Editing a minibinder against PilZ

The target is the type IV pilus assembly protein PilZ from Terriglobales.

Target sequence: MNMDDRRKFERIALPDSTKVFAHDKQGERLGRVRVIGRGGLLIETRQAFDPGSHHELVLVDDTEGIKRPVPAVARYITPQGIGFEFETLEPDAAVEIGVIIGKYYSATAGH

Starting binder, 76 residues: MSRGERIVIKAAQEYIEKARKGEKLSEQEKKQLKFQIIGLLGDRFDAEKLVSLKTNEEVIEYLEELISYIRNNPIQ

Backbone model:
């Protein structure tokens, strides 16, 4: 593992007032995104997801005009929600995730 | 041109204009664009270099190279 790989897993907590959500592919809201990074996100949701299961989440941020399918694998369950790891992202999705990260990034929190 | 390419080019152009007026990009502004460049280009362009640049002249040169790279290497 080289030193540059540590920055690939940087994640940020989104403020409680943030309107960034994950929907399923049918358009139903799964929940609010609580944590997001380049490699995944954590969704506050009551729905059950089996670890290792594959899903097409839809990342939604109306203030940025984002409605983007993001393929992901459910990885872990916490009291705060379900953690997902992204599969291969298309460039548009990766850029839009970067927009969200950059909007809420803090210099003291995100190095 | 894809949406991701348009987002990055627009941000780069806005920052070039800011720098030409003599304004400096904040560390936060540089990091915001860095994450977008990484999303669009991954390792094909040195996004970390932006954060290290000290002068507006260096920033403008870097951003012009970025825009040229995107236009010459379209994703779609």
């Amino acid at each position: 593992m080289n030193m540059d790989d540590r920055r690939k897993f940087e994640r940020i907590a989104l403020p409680d007032s943030t309107k960034v959500f994950a929907h399923d592919k049918q358009g139903e809201r799964l929940g609010r995104v609580r944590v997001i990074g380049r490699g995944g996100l954590l969704i506050e949701t009551r729905q059950a997801f089996d670890p290792g299961s594959h899903h097409e989440l839809v990342l939604v941020d109306d203030t940025e005009g984002i409605k983007r399918p993001v393929p992901a694998v459910a990885r872990y369950i916490t009291p705060q929600g379900i953690g997902f790891e992204f599969e291969t992202l298309e460039p548009d999705a990766a850029v839009e995730i970067g927009v969200i990260i950059g909007k809420y990034y803090s210099a003291t929190a995100g190095h | 041109m894809s949406r991701g390419e348009r987002i990055v080019i627009k941000a780069a152009q806005e920052y070039i204009e800011k720098a030409r007026k003599g304004e400096k990009l904040s560390e936060q502004e540089k990091k915001q664009l860095k994450f977008q460049i990484i999303g669009l280009l991954g390792d094909r362009f040195d996004a970390e270099k932006l954060v290290s640049l000290k002068t507006n002249e260096e920033v403008i040169e870097y951003l012009e190279e970025l825009i040229s790279y995107i236009r010459n290497n379209p994703i779609q």

Every structure and outcome here is computed by a prediction model rather than measured, and real binding may differ.

The first mutant carries Q32E, in the binder's second helix, and performs about like the starting design in silico. Glutamate still rests against the target's G102, but it cannot donate the hydrogen bond that glutamine makes to that residue's backbone. The binder's V8 also loses touch with the target's V95. Neither loss seems costly, and the starting sequence remains the working design.

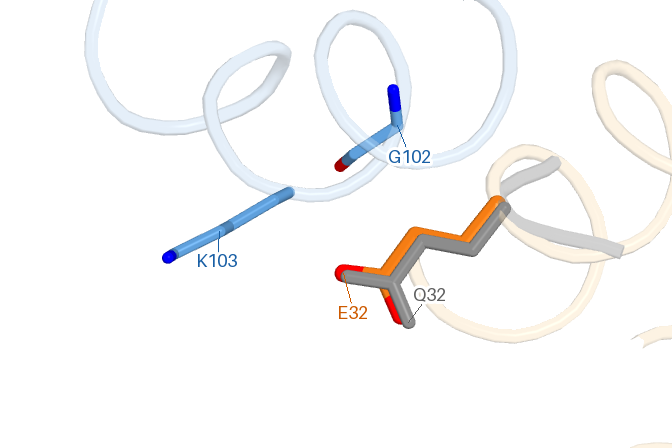
Q32E beside the target's G102 and K103, with the old side chain gray, the new one orange and target residues blue. In every panel, a dashed line is a polar contact in that particular model; only those that persist from model to model count as bonds in the text.

One turn along the helix, Q36F is predicted to destabilize the complex severely. The original glutamine lies against the target's V99. Phenylalanine might seem a natural partner for valine, yet the model can no longer place the binder with confidence. Perhaps a broad, rigid ring does not fit where a flexible chain does.

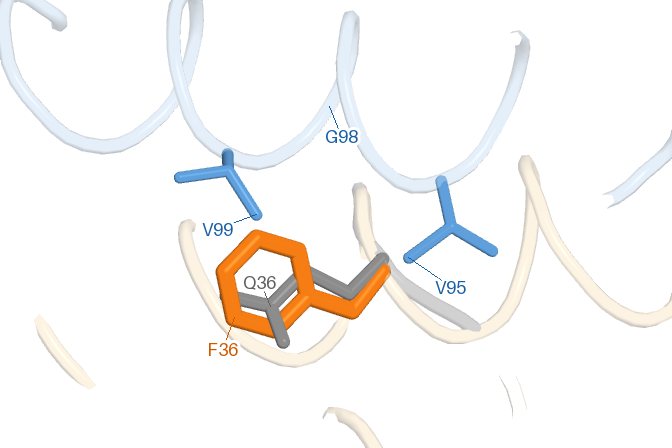
Q36F laid onto the earlier design's pose, near the target's V95, G98 and V99.

G39S, also in helix 2, underperforms by a wide margin in silico. The glycine only grazes the target's P91, A94 and V95, and with serine no reliable binding mode emerges. A likely reading is that the two proteins approach too closely here for even a small side chain.

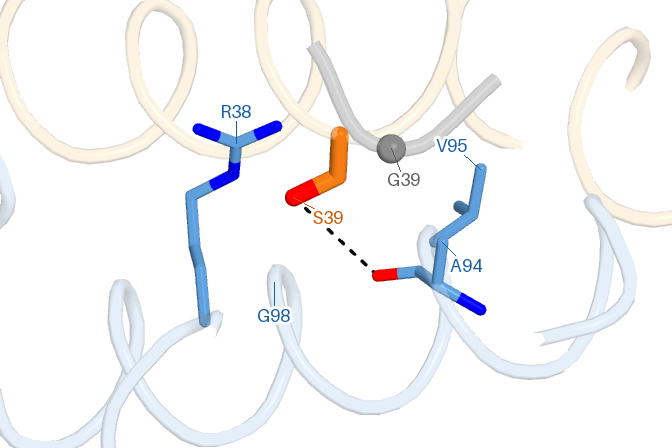
G39S with the target's R38, A94, V95 and G98.

Combining S2H, R3W and F35K is predicted to be strongly destabilizing. Beforehand, the binder's S2 hydrogen-bonds to the target's D92, while R3, in helix 1, forms a salt bridge with the target's E96. The binder's F35, in helix 2, covers the target's E10, G98, I101 and Y105. The mutant's placement is uncertain, and the blame cannot be divided among the edits.

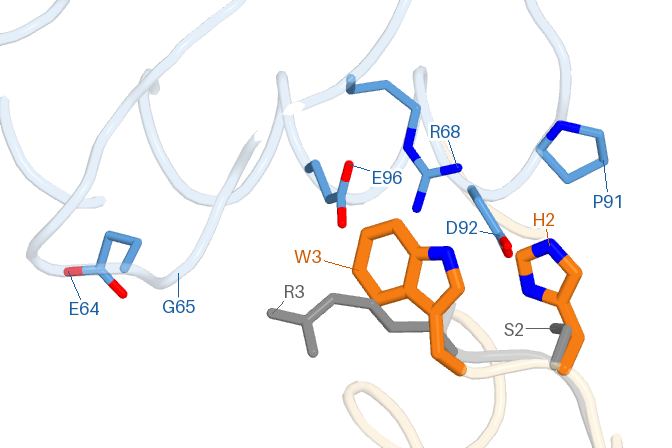
R3W and S2H laid onto the earlier design's pose, near the target's E64, G65, R68, P91, D92 and E96.

F45W, in a binder loop, outperforms the working design in silico and takes its place. Neither the phenylalanine nor the tryptophan keeps a consistent contact with the target, so the interface does not explain the gain.

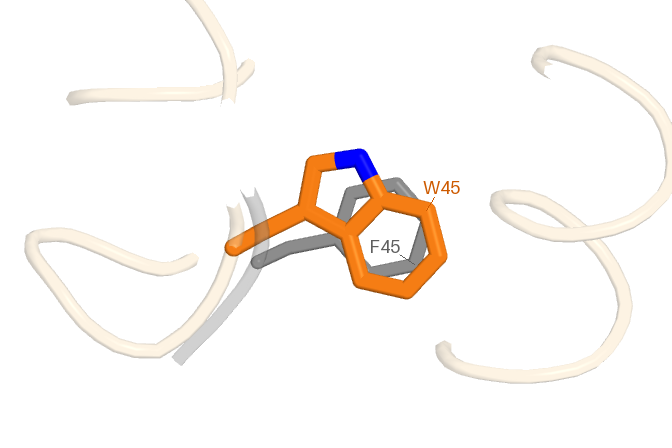
F45W, with no target residue near enough to be drawn.

With S2V, Q28R and F35L together, the binder falls far behind in silico. Valine removes the hydroxyl that bonds to the target's D92. Arginine replaces a helix 2 glutamine that hydrogen-bonds to the target's S106 and G102 backbone, and leucine offers less flat surface than the F35 ring. Any of these could contribute, and the model settles on no dependable arrangement.

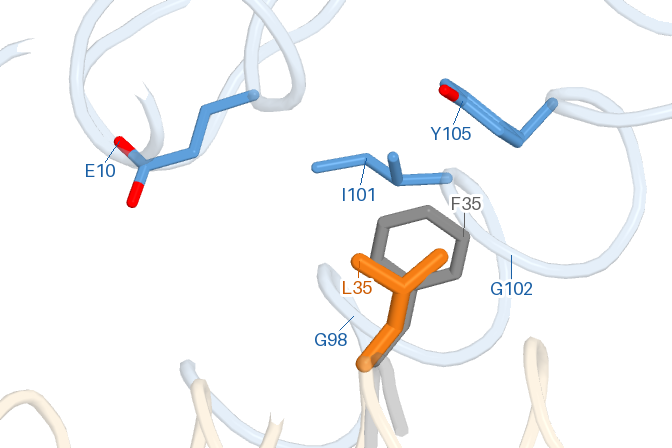
F35L with the target's E10, G98, I101, G102 and Y105.

The mutant bearing R3M, Q32T and F35L is expected to destabilize the complex greatly. Uncharged methionine gives up the salt bridge to the target's E96, and threonine touches the target's G102 without the backbone hydrogen bond. Leucine meets the target's F9 and R38 instead of the patch around I101, and the binder's K31 leaves the target's Y105. The shifted contacts suggest helix 2 has slipped, though no edit is isolated as the cause.

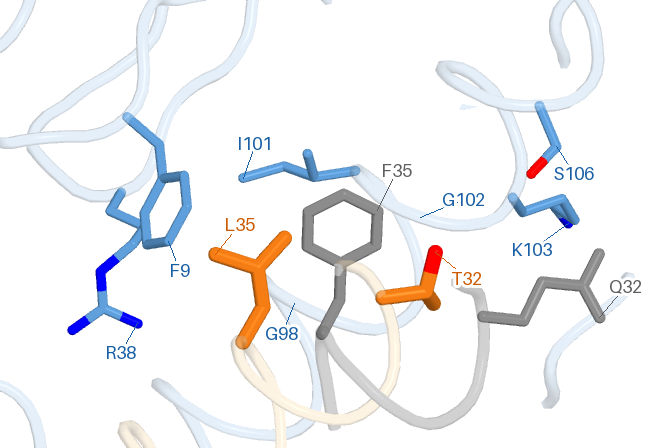
F35L and Q32T with the target's F9, R38, G98, I101, G102, K103 and S106.

K31Y, in helix 2, is predicted to stabilize the complex substantially and joins the working design. Both lysine and tyrosine lie against the target's Y105, but an aromatic ring probably gives it a broader, firmer partner than a flexible chain does. Nearby, the binder's Q28 trades its hydrogen bond to the target's S106 for one to the Y105 backbone.

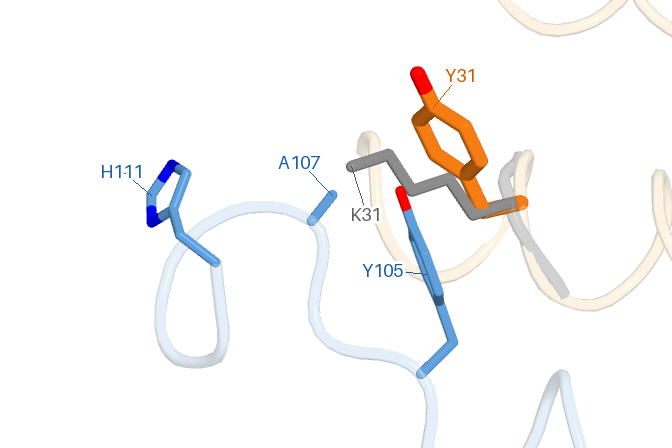
K31Y with the target's Y105, A107 and H111.

R3K leaves performance in silico essentially unchanged, and arginine stays for now. Lysine keeps the salt bridge with the target's E96 and the hydrogen bond to its G65 backbone, losing the one to its E64 backbone. Either positive side chain seems to serve, even with the target's like-charged R68 close by.

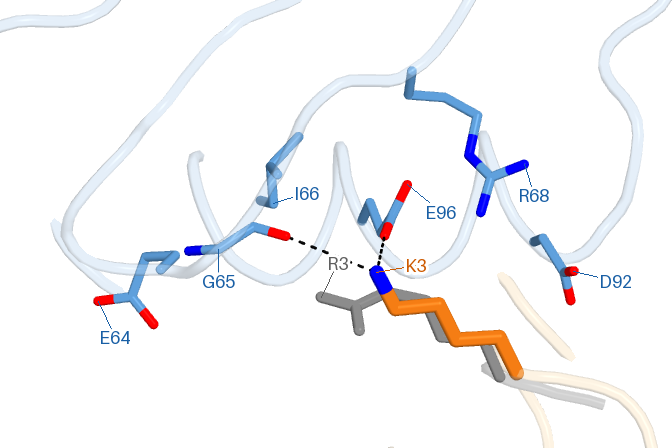
R3K with the target's E64, G65, I66, R68, D92 and E96.

Next, Y31V, Q32R and Q36N jointly underperform badly in silico. Arginine gains a salt bridge to the target's E64 and contact with its K103. However, valine meets the target's Y105 without a ring, the shorter asparagine hardly reaches the target's V99, and the binder's Q28 loses its bond to the Y105 backbone. The new charge pair apparently cannot make up for the rest.

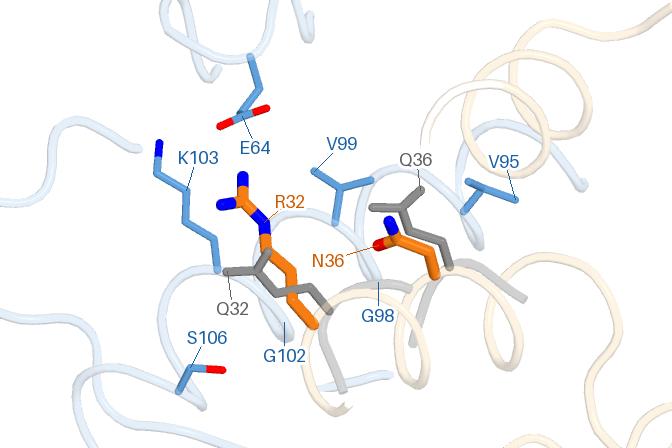
Q32R and Q36N with the target's E64, V95, G98, V99, G102, K103 and S106.

A large predicted destabilization follows from R3F. The ring leans on the target's D92 and E96 but can form neither arginine's salt bridge nor its backbone hydrogen bonds. The binder's S2 also lets go of D92, while its Q28 and Q32 pick up contacts with the target's K103. Since lysine is tolerated, this acidic patch appears to want a positive hydrogen-bond donor.

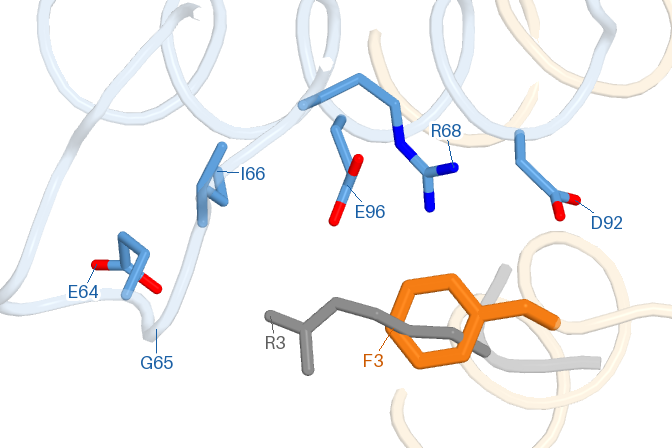
R3F with the target's E64, G65, I66, R68, D92 and E96.

R3K, Q36R and I38E together outperform the working design in silico, and all three are carried forward. Lysine pairs with the target's E96 and rests against it. Arginine keeps the contact with the target's V99, presumably through its long hydrocarbon stem. Glutamate at binder position 38, in helix 2, only brushes the target's R38, which isoleucine lay against, so any attraction between them is probably loose. The binder's E27 also gains contact with the target's A107. R3K alone made no difference, which hints at the other edits or the combination without singling one out.

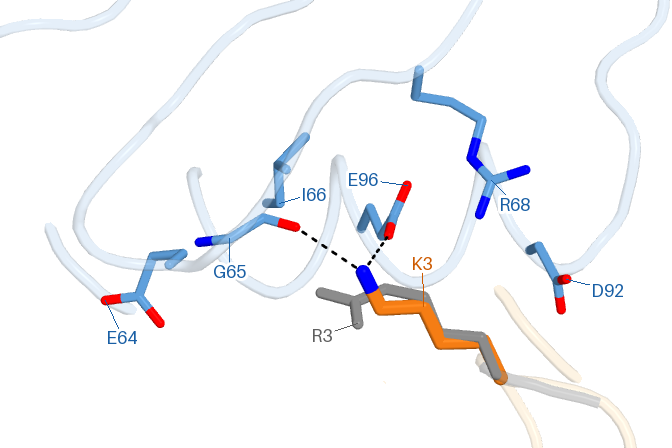
R3K in this mutant, with the target's E64, G65, I66, R68, D92 and E96.

I7F, F35H and E48K are predicted to destabilize the complex sharply. In the working design, I7 in helix 1 sits on the target's V95, F35 spans the target's G98, I101, G102 and Y105, and E48 in helix 3 just reaches the target's R7. The mutant has no trustworthy placement. Crowding at V95, a more polar ring on a largely nonpolar patch and repulsion from R7 are all plausible.

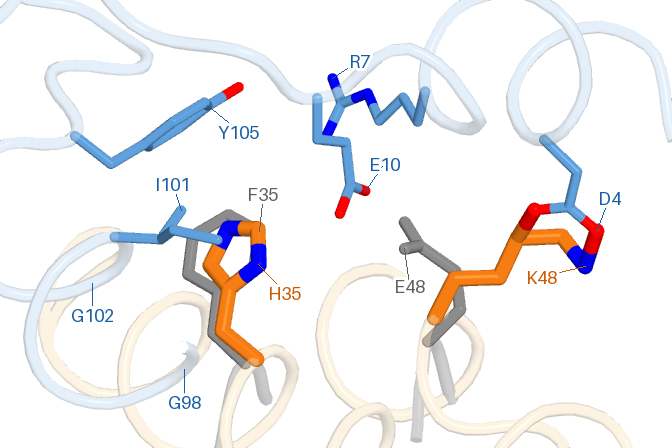
F35H and E48K with the target's D4, R7, E10, G98, I101, G102 and Y105.

Reversing a charge in helix 2 with E27K has no clear effect on predicted stability and is not kept. Both side chains touch the target's A107, whose methyl group offers no charge to pair with.

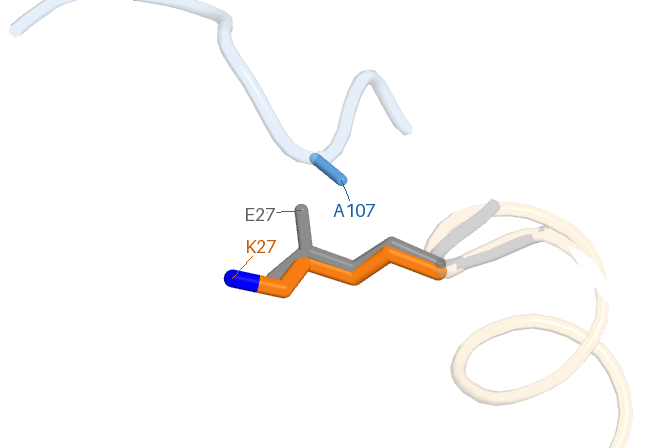
E27K beside the target's A107.

Y31F matches the working design in silico, so tyrosine stays. Phenylalanine makes the same contacts with the target's Y105 and A107. This suggests that the benefit of K31Y comes from the ring, with the hydroxyl adding little.

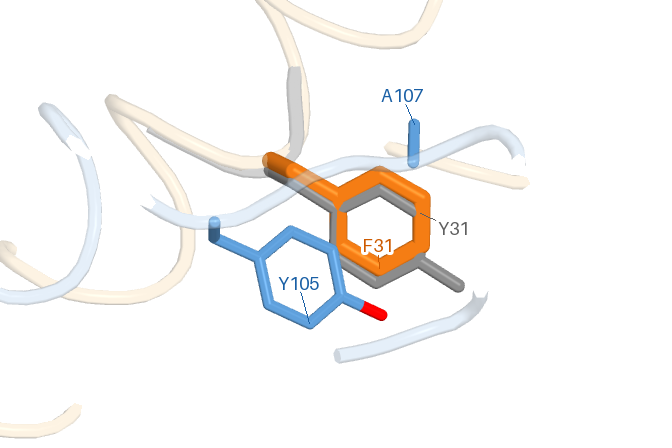
Y31F with the target's Y105 and A107.

E27D is likewise about neutral in silico and is set aside. The shorter aspartate nearly loses the target's A107, implying that this contact bears little weight.

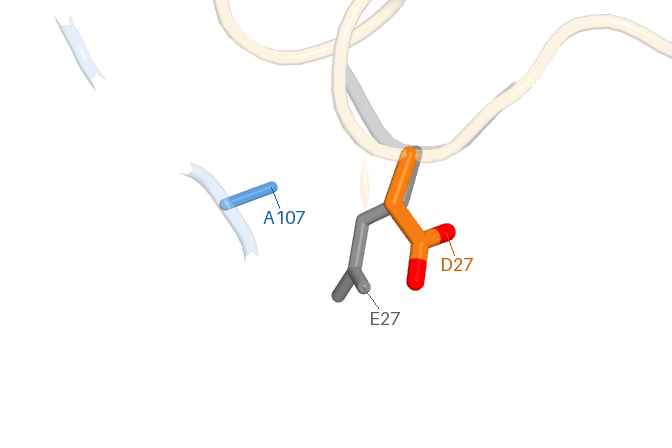
E27D beside the target's A107.

A mutant with K3Q, Q28R and L40A heavily underperforms in silico. It gives up the charge that pairs with the target's E96, the glutamine that bonds to the target's Y105 and A107 backbone, and a helix 2 leucine that covers the target's V95. The model cannot position it reliably, and the separate costs are unknown.

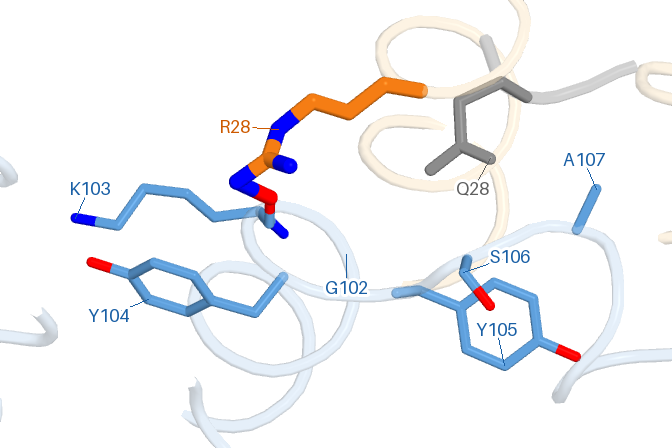
Q28R with the target's G102, K103, Y104, Y105, S106 and A107.

On its own, S2H neither stabilizes nor destabilizes the predicted complex appreciably, and serine is retained. Histidine only skims the target's D92, so serine's hydrogen bond looks dispensable. That points toward R3W or F35K as the trouble in the earlier mutant containing S2H, although the background has since changed.

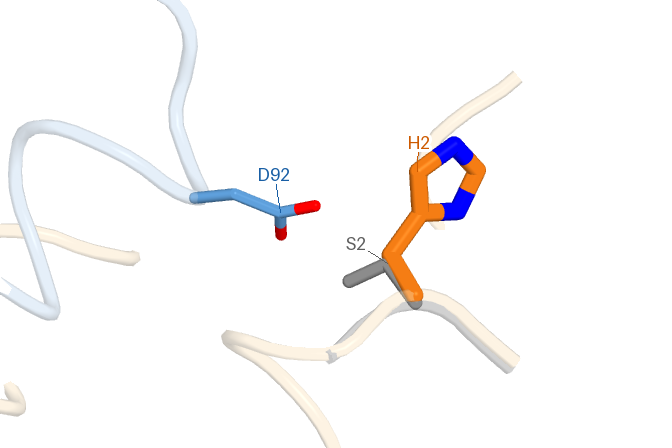
S2H beside the target's D92.

K3R, R36E and E48F plainly underperform in silico and are not adopted. Arginine keeps the salt bridge to the target's E96 and regains the bond to its E64 backbone. Glutamate still touches the target's V99, and phenylalanine settles against its R7, while the binder's Q32 loses its bond to the target's G102 backbone. Arginine and lysine were interchangeable at position 3 earlier, so R36E or E48F is the likelier cause, but the contacts do not say which.

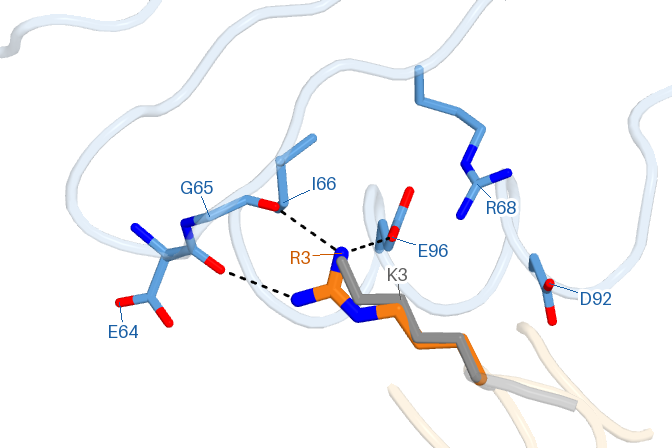
K3R with the target's E64, G65, I66, R68, D92 and E96.

The best design overall carries R3K, K31Y, Q36R, I38E and F45W. It far outperforms the starting binder in silico, and the model is confident in its interface.

Final binder: MSKGERIVIKAAQEYIEKARKGEKLSEQEKYQLKFRIEGLLGDRWDAEKLVSLKTNEEVIEYLEELISYIRNNPIQ

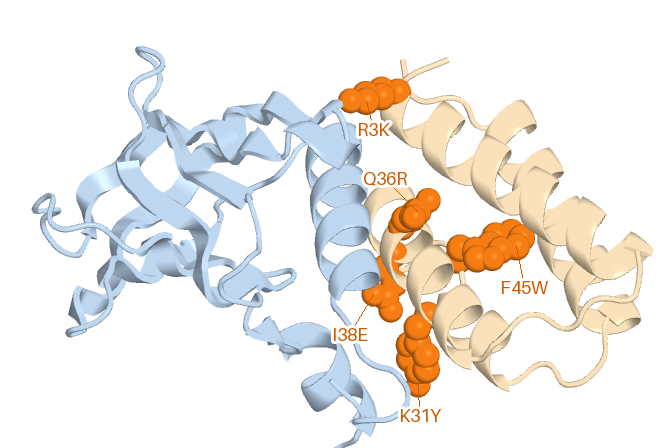
The whole final complex, with the target pale blue, the binder pale orange and side chains that differ from the start as orange spheres.

For this target, the predictions favor a binder that covers the surface from D92 to A107, with a positive charge at one end and aromatic rings at the other. Binder position 3 does well with lysine or arginine facing the target's E96, and position 31 with tyrosine or phenylalanine against the target's Y105. The binder's F35 covers the target's G98, I101 and G102, its I7 and L40 meet the target's V95, and its Q28 bonds to the target's backbone. Every mutant replacing one of these four fares much worse, though always alongside other edits.

The predictions also favor glycine at binder position 39 and a long, flexible glutamine or arginine at 36, over the target's V99. Tryptophan at 45 helps for reasons the contacts leave open, and glutamate at 38 is supported only as part of a combination. Positions 2 and 27 tolerate the single edits tried, and 32 accepts glutamate. What the predictions warn against most directly is phenylalanine at 3 or 36, and even a side chain as small as serine at 39.